The binder, a nanobody, covers two neighbouring patches on its target, protein translation factor SUI1 homolog: a phenylalanine-bearing stretch near the N-terminus, and a hydrophobic surface between two helices, rimmed by charged residues. Every structure and binding outcome here is a computer prediction rather than a measurement.

Target sequence: MSDLDIQIPTAFDPFAEANAGDSGAAAGSKDYVHVRIQQRNGRKSLTTVQGLKKEFSYNKILKDLKKEFCCNGTVVQDPELGQVIQLQGDQRKNVSNFLVQAGIVKKEHIKIHGF

Starting nanobody, numbered sequentially along the chain: QVQLVESGGGMVQPGGSLRLSCAASGFTLDDYQDSWVRRAPGKGPEWVSTIIKYGGYISYADSVKGRFTISRDNAKNTLYLQMNSLKPEDTALYYCTARTFSFRSGPIYYPSYWGQGTQVTVSS

The predicted pose of the binder on its target:
């Protein structure tokens, strides 16, 4: 692996190039990913994520979110919104950063609600 | 042992086609973000294409859009690059690379895995 540093400069990051592209964005700017907080009756808050492209593997995204943030979660089907990811607690900042760094959504296409 | 092995390179005339393969062992490509990168003679590395871990998004460099297609066969644990309408400027050593990322560890990135490269030469 030492030969790799000679052939490919250490500062070169091909995965940053992919994240700079039009990942996840629809042609219509109205198709934002919405990250919301939802208060539950006498319980911890829920963080909801809606508007991800339907082609994504929601179960794989959820599995990694639960692992990375040590929280419970589920994917629910909403008649109007489609699949919605729910995470226990206020995970709005965590999940938003995750989605951008994983290349799922560009930062400018996420809206964080509820403060 | 983790390994990426590229194959399918060779010499081809302009306008021809090649299909590159990148076989992974020691890990599952489906759990990674996978890319093709090329390095032309006398030039720095150039990103070519990426398929993300979660599906739903595939991206290409502008120079190859419409001509190259990235795909992944999870059953064979192999990444592919179909290259059509090849041009002399596509001549390069082509590498596959795979990376995963742990967000909870802060700014700590896992090192990317890289193959040895496969040579593609487009000339008459």
């Amino acid at each position: 692996m030492s030969d790799l540093d000679i052939q490919i400069p250490t500062a070169f990051d091909p995965f940053a190039e992919a994240n700079a592209g039009d990942s996840g964005a629809a042609a219509g700017s109205k198709d934002y990913v919405h990250v919301r907080i939802q208060q539950r009756n006498g319980r911890k808050s829920l963080t909801t994520v809606q508007g991800l492209k339907k082609e994504f593997s929601y179960n794989k995204i959820l599995k990694d979110l639960k692992k990375e943030f040590c929280c419970n979660g589920t994917v629910v089907q909403d008649p109007e919104l489609g699949q919605v990811i729910q995470l226990q607690g206020d995970q709005r900042k965590n999940v938003s950063n995750f989605l951008v760094q994983a290349g799922i959504v560009k930062k400018e296409h996420i809206k964080i609600h509820g403060f | 042992q983790v390994q990426l092995v590229e194959s399918g390179g060779g010499m081809v005339q302009p306008g021809g086609s090649l299909r590159l393969s990148c076989a992974a062992s020691g890990f599952t490509l489906d759990d990674y973000q996978d890319s093709w990168v090329r390095r032309a003679p006398g030039k720095g590395p150039e990103w070519v294409s990426t398929i993300i871990k979660y599906g739903g998004y595939i991206s290409y460099a502008d120079s190859v859009k419409g001509r190259f297609t990235i795909s992944r066969d999870n059953a064979k644990n192999t990444l592919y690059l179909q290259m059509n309408s090849l041009k002399p400027e596509d001549t390069a050593l082509y590498y596959c690379t795979a990376r995963t990322f742990s967000f909870r560890s802060g700014p700590i990135y896992y090192p990317s895995y890289w193959g040895q490269g496969t040579q593609v030469t487009v000339s008459s």

Each candidate is built on and compared with the reference, the best design so far, beginning with this nanobody.

Which direction does binding move with Y54E, F103M and R104Y? Sharply downward, in the prediction. Binder Tyr54 and Phe103 normally cover the helical patch, while Arg104 hydrogen-bonds to target Glu68. The candidate has no reliable modelled pose. Glutamate probably suits Tyr54's hydrophobic site beside target Asp64 poorly, but the three effects cannot be separated.

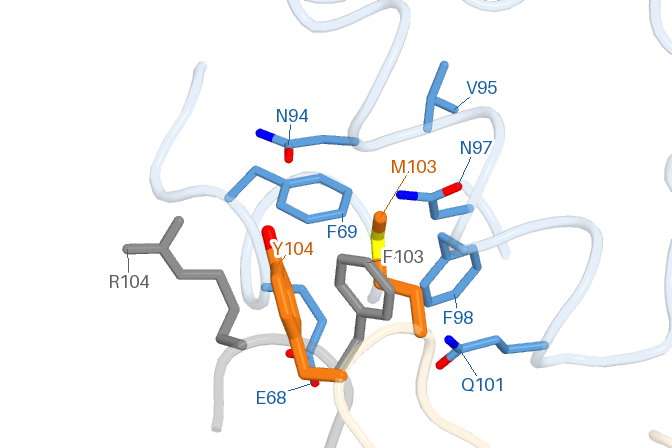
R104Y and F103M are overlaid on the reference pose, with old side chains gray, new ones orange and target residues, including Glu68, Phe69 and Phe98, blue. These views use one predicted model apiece and draw its polar contacts as dashes; a bond that most other predictions lack is treated as absent in the text.

Gain, loss or no change from Y57R? Essentially no predicted change, so the reference stays. Both binder side chains rest against target Phe56. Tyrosine hydrogen-bonds to the target backbone at Asp22, whereas arginine reaches it at Gly21 and Gly103, apparently an even trade.

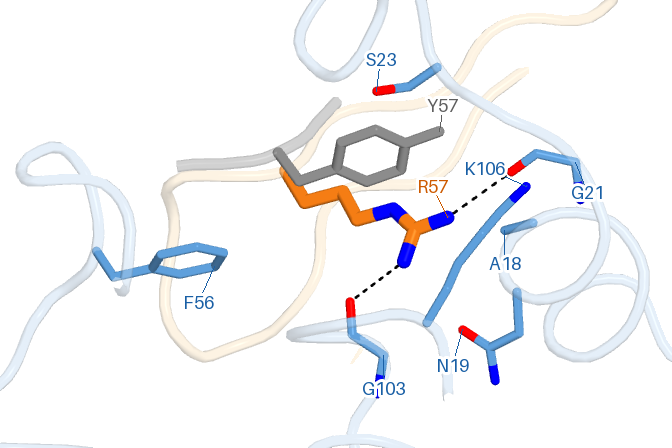
Y57R is shown with target Gly21, Phe56 and Gly103.

What does F101E mean for binding? Reduced binding is predicted. Binder Phe101 lies against target Gln101, and the glutamate version cannot be placed with confidence. This site seems to prefer a nonpolar ring to a carboxylate, which is costly to remove from water.

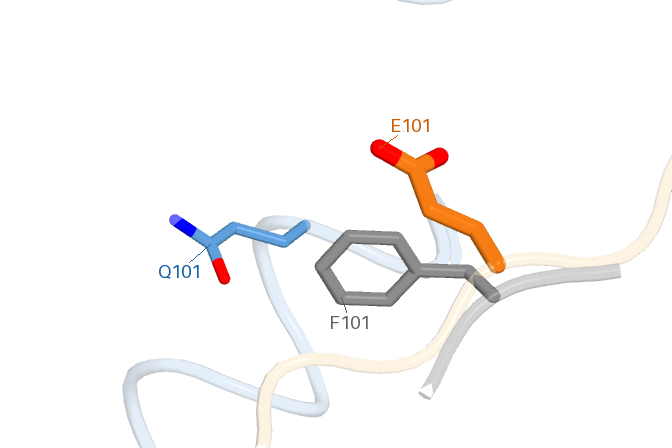
F101E is shown with target Gln101.

Which way do I52L, F103V and S112V move binding? Downward, as modelled. Binder Ile52 meets target Ile104, Phe103 spans both helices, and Ser112 only grazes target Phe15. Valine may be too short to replace the ring, though an uncertain pose and three simultaneous substitutions leave the cause open.

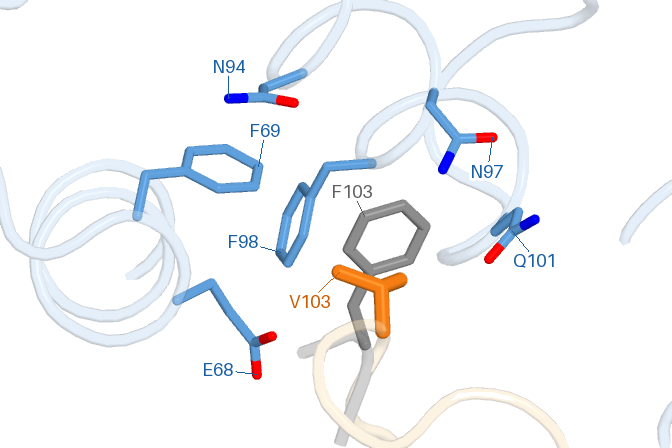
F103V is shown with target Glu68, Phe69 and Phe98.

Do D30Y, Q33Y and A98Y bring a gain, a loss or no change? A large predicted loss. Binder Asp30 forms a salt bridge with target Lys60 that tyrosine cannot keep. Binder Gln33 and Ala98 sit by target Phe15, where two added rings could cause crowding, but no dependable structure confirms this.

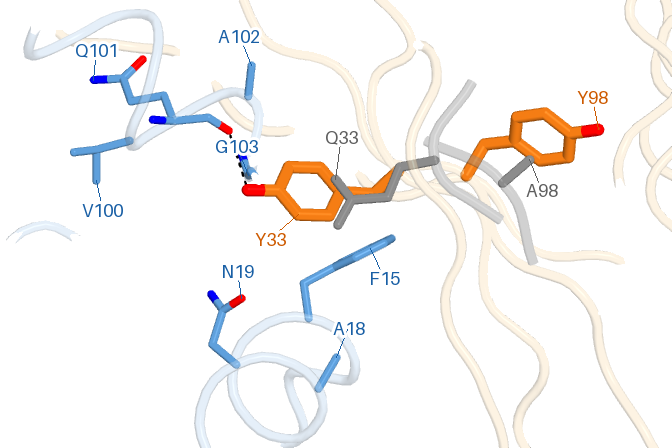
Q33Y and A98Y are shown with target Phe15, Ala18 and Gln101.

What is the binding consequence of Y57R, I108P and Y109H? Enhanced binding is predicted, and this candidate becomes the reference. Binder Arg57 replaces tyrosine's hydrogen bond to the target Asp22 backbone with a salt bridge to its side chain. It keeps contact with target Phe56 and bonds to the Gly103 backbone, although the like-charged Lys106 is close. Binder positions 108 and 109 make no lasting contact before or after. Since Y57R alone is neutral, these two CDR3 substitutions probably contribute, perhaps by shaping the loop.

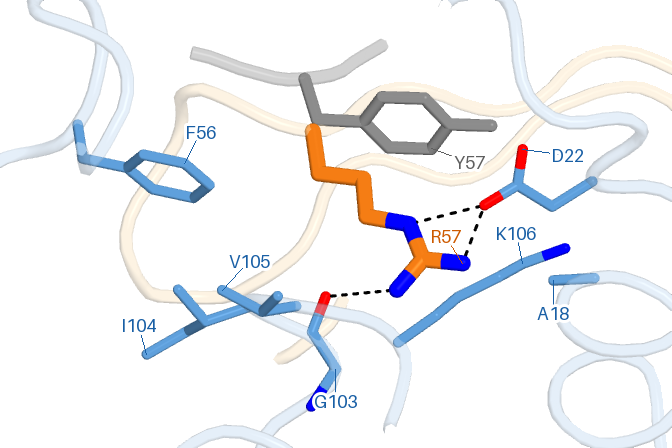
Y57R is shown with target Asp22, Phe56 and Lys106.

In which direction does F103N take binding? Downward, by computation. Binder Phe103 touches target Glu68, Phe69, Asn97, Phe98 and Gln101, while asparagine retains only Glu68 and Phe98. A small polar amide seems a poor cover for this partly aromatic surface.

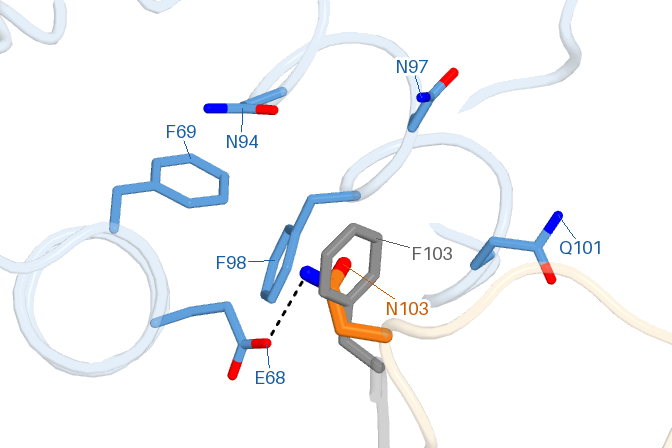
F103N is shown with target Glu68, Phe69 and Phe98.

Gain, loss or neither from Y54S, G55V and R57W? A steep loss is expected, with no trustworthy pose. Serine lacks the ring that binder Tyr54 sets against target Ile61 and Ile104, and tryptophan cannot keep the salt bridge to target Asp22. Valine adds bulk near target Phe56. Any of these could contribute.

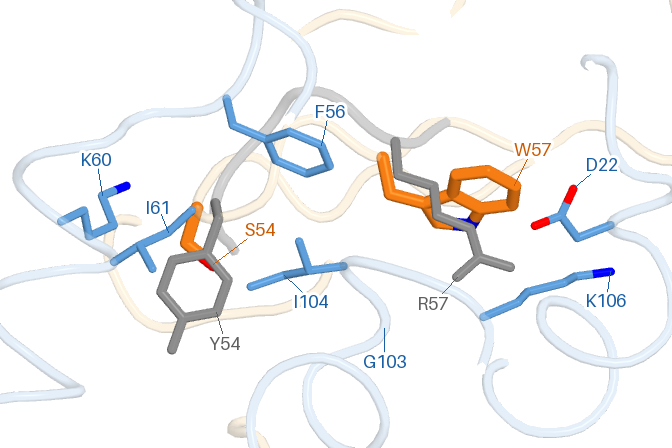
R57W and Y54S are overlaid on the reference pose near target Asp22, Phe56 and Ile61.

How does K53H affect binding? Predicted binding is reduced. The binder keeps its backbone hydrogen bond to target Lys60, but loses its packing there and its salt bridge to target Asp64. Histidine, shorter and mostly uncharged, probably lacks both the reach and the charge this spot favors.

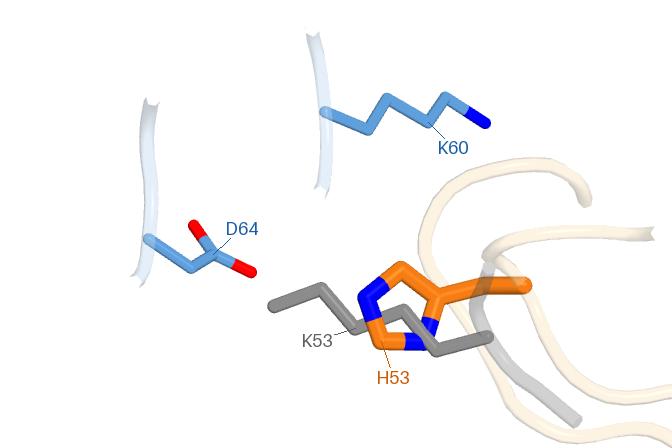
K53H is shown with target Lys60 and Asp64.

Where does binding go with I52L, Y54P and G55E? Far downward in the model, which leaves the pose unresolved. Proline removes both the ring of binder Tyr54 and its amide hydrogen, at a position whose backbone pairs with target Ser57. That is a plausible cause, though the flanking substitutions, including an acid near target Glu55, may share the blame.

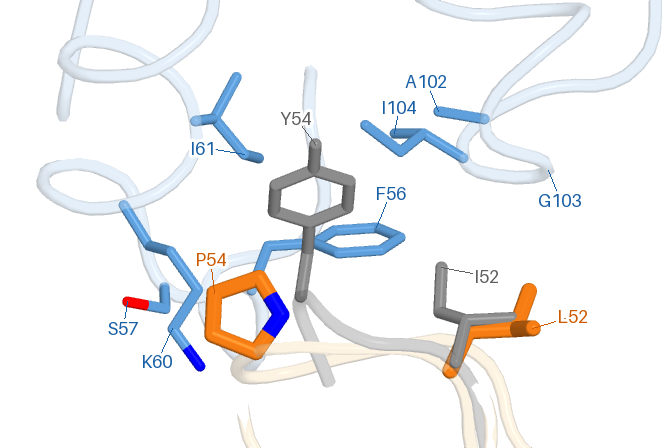
Y54P and I52L are overlaid on the reference pose near target Ser57, Ile61 and Ile104.

Is G56T a gain, a loss or no change? A large computed loss. Binder Gly56 only brushes target Lys53, Glu55 and Phe56, so lost contacts do not explain it, and the candidate has no convincing pose. The CDR2 turn may need glycine's small size or its unusual backbone angles.

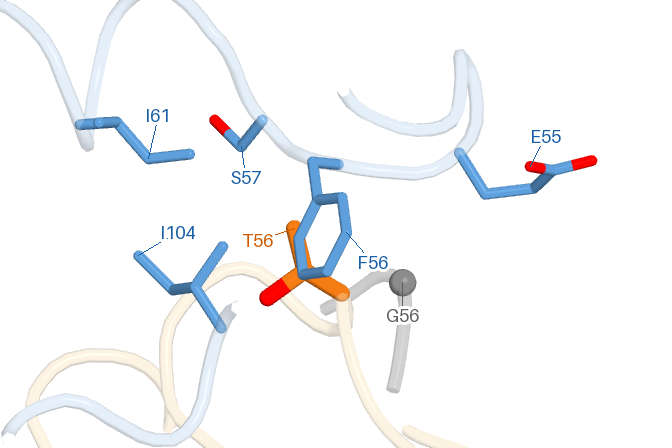
G56T is overlaid on the reference pose near target Glu55, Phe56 and Ser57.

What follows for binding from G56Y, R57Q and F103N? Greatly reduced binding is predicted. The binder gives up the same glycine, loses the charge that pairs with target Asp22, and takes an asparagine already unfavorable alone. Without a reliable complex, their shares remain unknown.

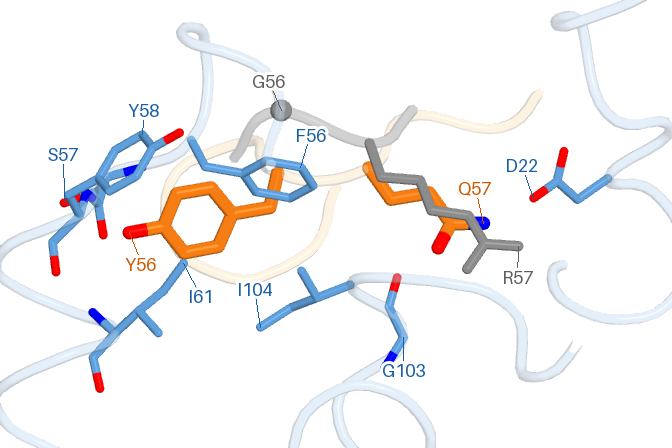
G56Y and R57Q are overlaid on the reference pose near target Asp22, Phe56 and Ser57.

Which direction does binding move with R99E? Upward, in the prediction, making this the new reference. Binder Arg99 forms a salt bridge with target Asp13 and leans on Phe15. Glutamate loses both interactions and puts a like charge beside that aspartate. Binder Ser35 gains contact with target Pro14 while binder Thr50 loses target Phe15, but the contacts do not explain the improvement.

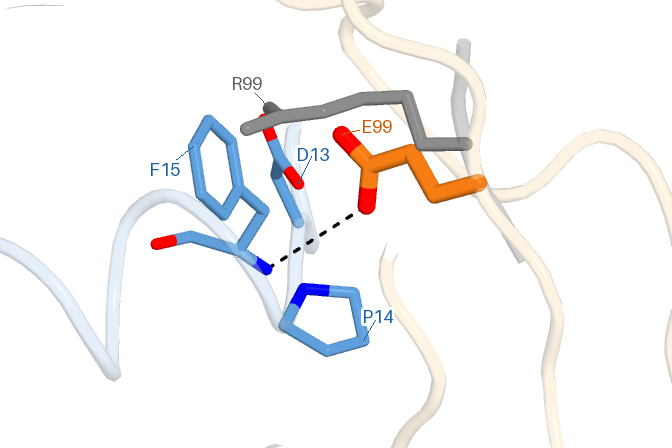
R99E is shown with target Asp13, Pro14 and Phe15.

Gain, loss or no change from I52Y, F101L and F103V? A heavy modelled loss. Binder Leu101 preserves phenylalanine's contacts with target Phe98, Gln101 and Ala102. However, binder Tyr52 loses target Ile104, and binder Val103 keeps target Glu68 and Phe69 but no longer reaches Asn97, Phe98 or Gln101 on the other helix. Those two substitutions are the likelier causes.

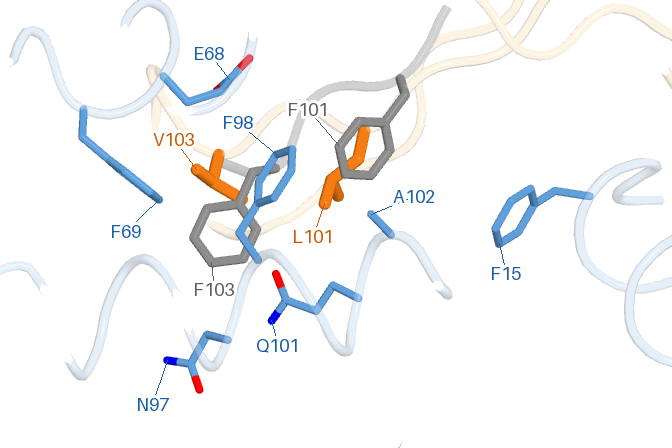
F103V and F101L are shown with target Phe69, Phe98 and Gln101.

What do D34M, K53V and F103L mean for binding? Much weaker binding is expected, and the pose is uncertain. Binder Asp34 has no stable target contact, while leucine trims the side chain lying across the helices. Valine removes binder Lys53's salt bridge to target Asp64, echoing K53H, though its effect is not isolated here.

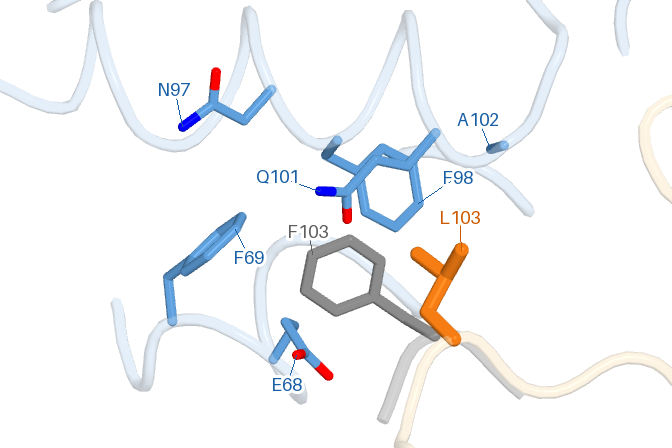
F103L is shown with target Glu68, Phe98 and Ala102.

Which way does binding go with I52N, G55T and F103L? Upward, as computed, and all three pass into the reference. Binder Asn52 trades packing against target Ile104 for a hydrogen bond to the Ala102 backbone. Binder Thr55 now covers target Ile104 and Phe56, where glycine offers little. Binder Leu103 keeps target Asn97, Phe98 and Gln101 and hydrogen-bonds through its backbone to Glu68, still linking both helices. The two CDR2 substitutions may complement each other, but none can be credited alone.

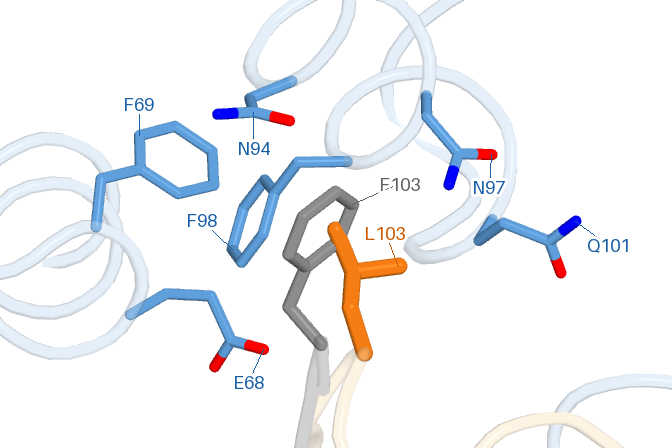
F103L is shown with target Glu68, Asn97, Phe98 and Gln101.

Do S35R, Y54D and S59G give a gain, a loss or neither? A large predicted loss, without a credible pose. Both binder serines barely reach the target. Aspartate replaces the extensively packed Tyr54 and would face target Asp64 with a like charge, making it the main suspect, though arginine might also crowd target Pro14.

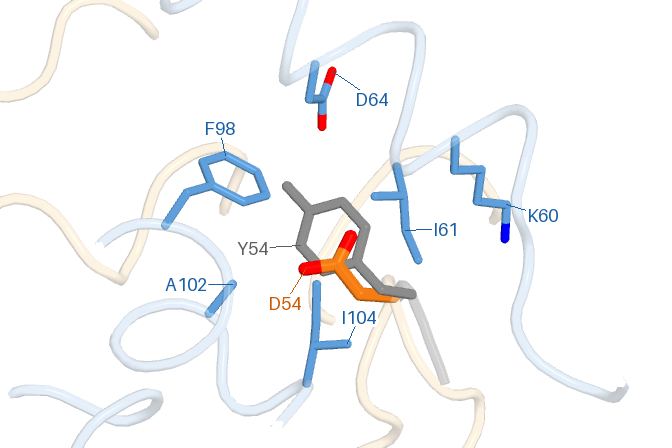
Y54D is overlaid on the reference pose near target Ile61, Asp64 and Phe98.

What is the binding consequence of T55S, P108T and H109Y? Strongly reduced binding, in the model. Lacking threonine's methyl group, binder Ser55 keeps target Phe56 but loses Ile104. Binder Pro108 and His109 both touch target Asp13 in this reference, His109 also through a backbone hydrogen bond, and neither replacement holds a steady contact. Losses in both loops probably add up.

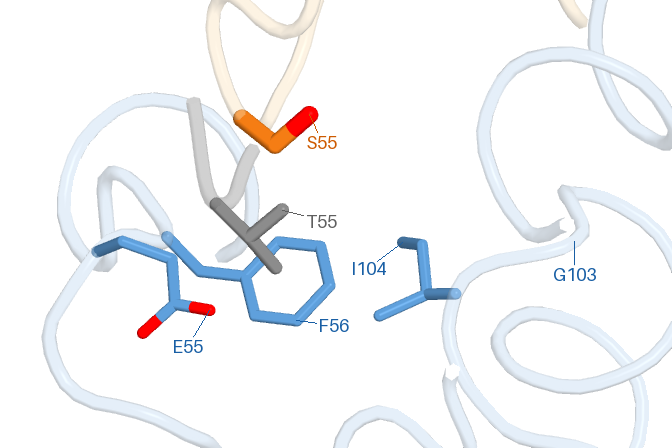
T55S is shown with target Phe56 and Ile104.

The best design overall carries I52N, G55T, Y57R, R99E, F103L, I108P and Y109H. It has a confidently modelled interface and is predicted to bind far better than the start.

Final sequence: QVQLVESGGGMVQPGGSLRLSCAASGFTLDDYQDSWVRRAPGKGPEWVSTINKYTGRISYADSVKGRFTISRDNAKNTLYLQMNSLKPEDTALYYCTAETFSLRSGPPHYPSYWGQGTQVTVSS

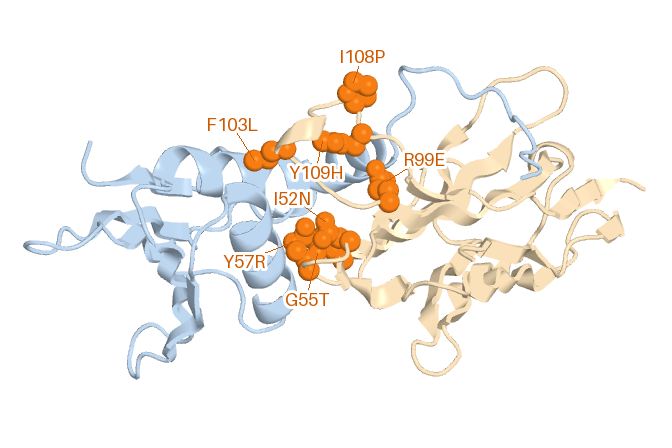
The final complex shows the target in pale blue and the binder in pale orange, with substituted side chains as orange spheres.

What does this target want from a binder? On the helical patch, the predictions favor binder Tyr54 against target Ile61, Phe98 and Ile104, with binder Asp30 and Lys53 pairing with target Lys60 and Asp64 respectively. They favor glycine at binder position 56 and sizeable nonpolar side chains at 101 and 103: phenylalanine at both, or Leu103 together with Asn52 and Thr55. On the target's N-terminal stretch, binder Val37, Pro45, Trp47 and Trp114 supply hydrophobic packing, though no candidate tests them. Binder Pro108 and His109 appear useful near target Asp13, and binder Glu99 is preferred to arginine despite its charge.

The predictions argue against small polar or acidic replacements for the CDR3 phenylalanines, against adding a side chain at binder position 56, and against removing binder Lys53's charge. Every candidate replacing Tyr54 also fares far worse, although always alongside other substitutions.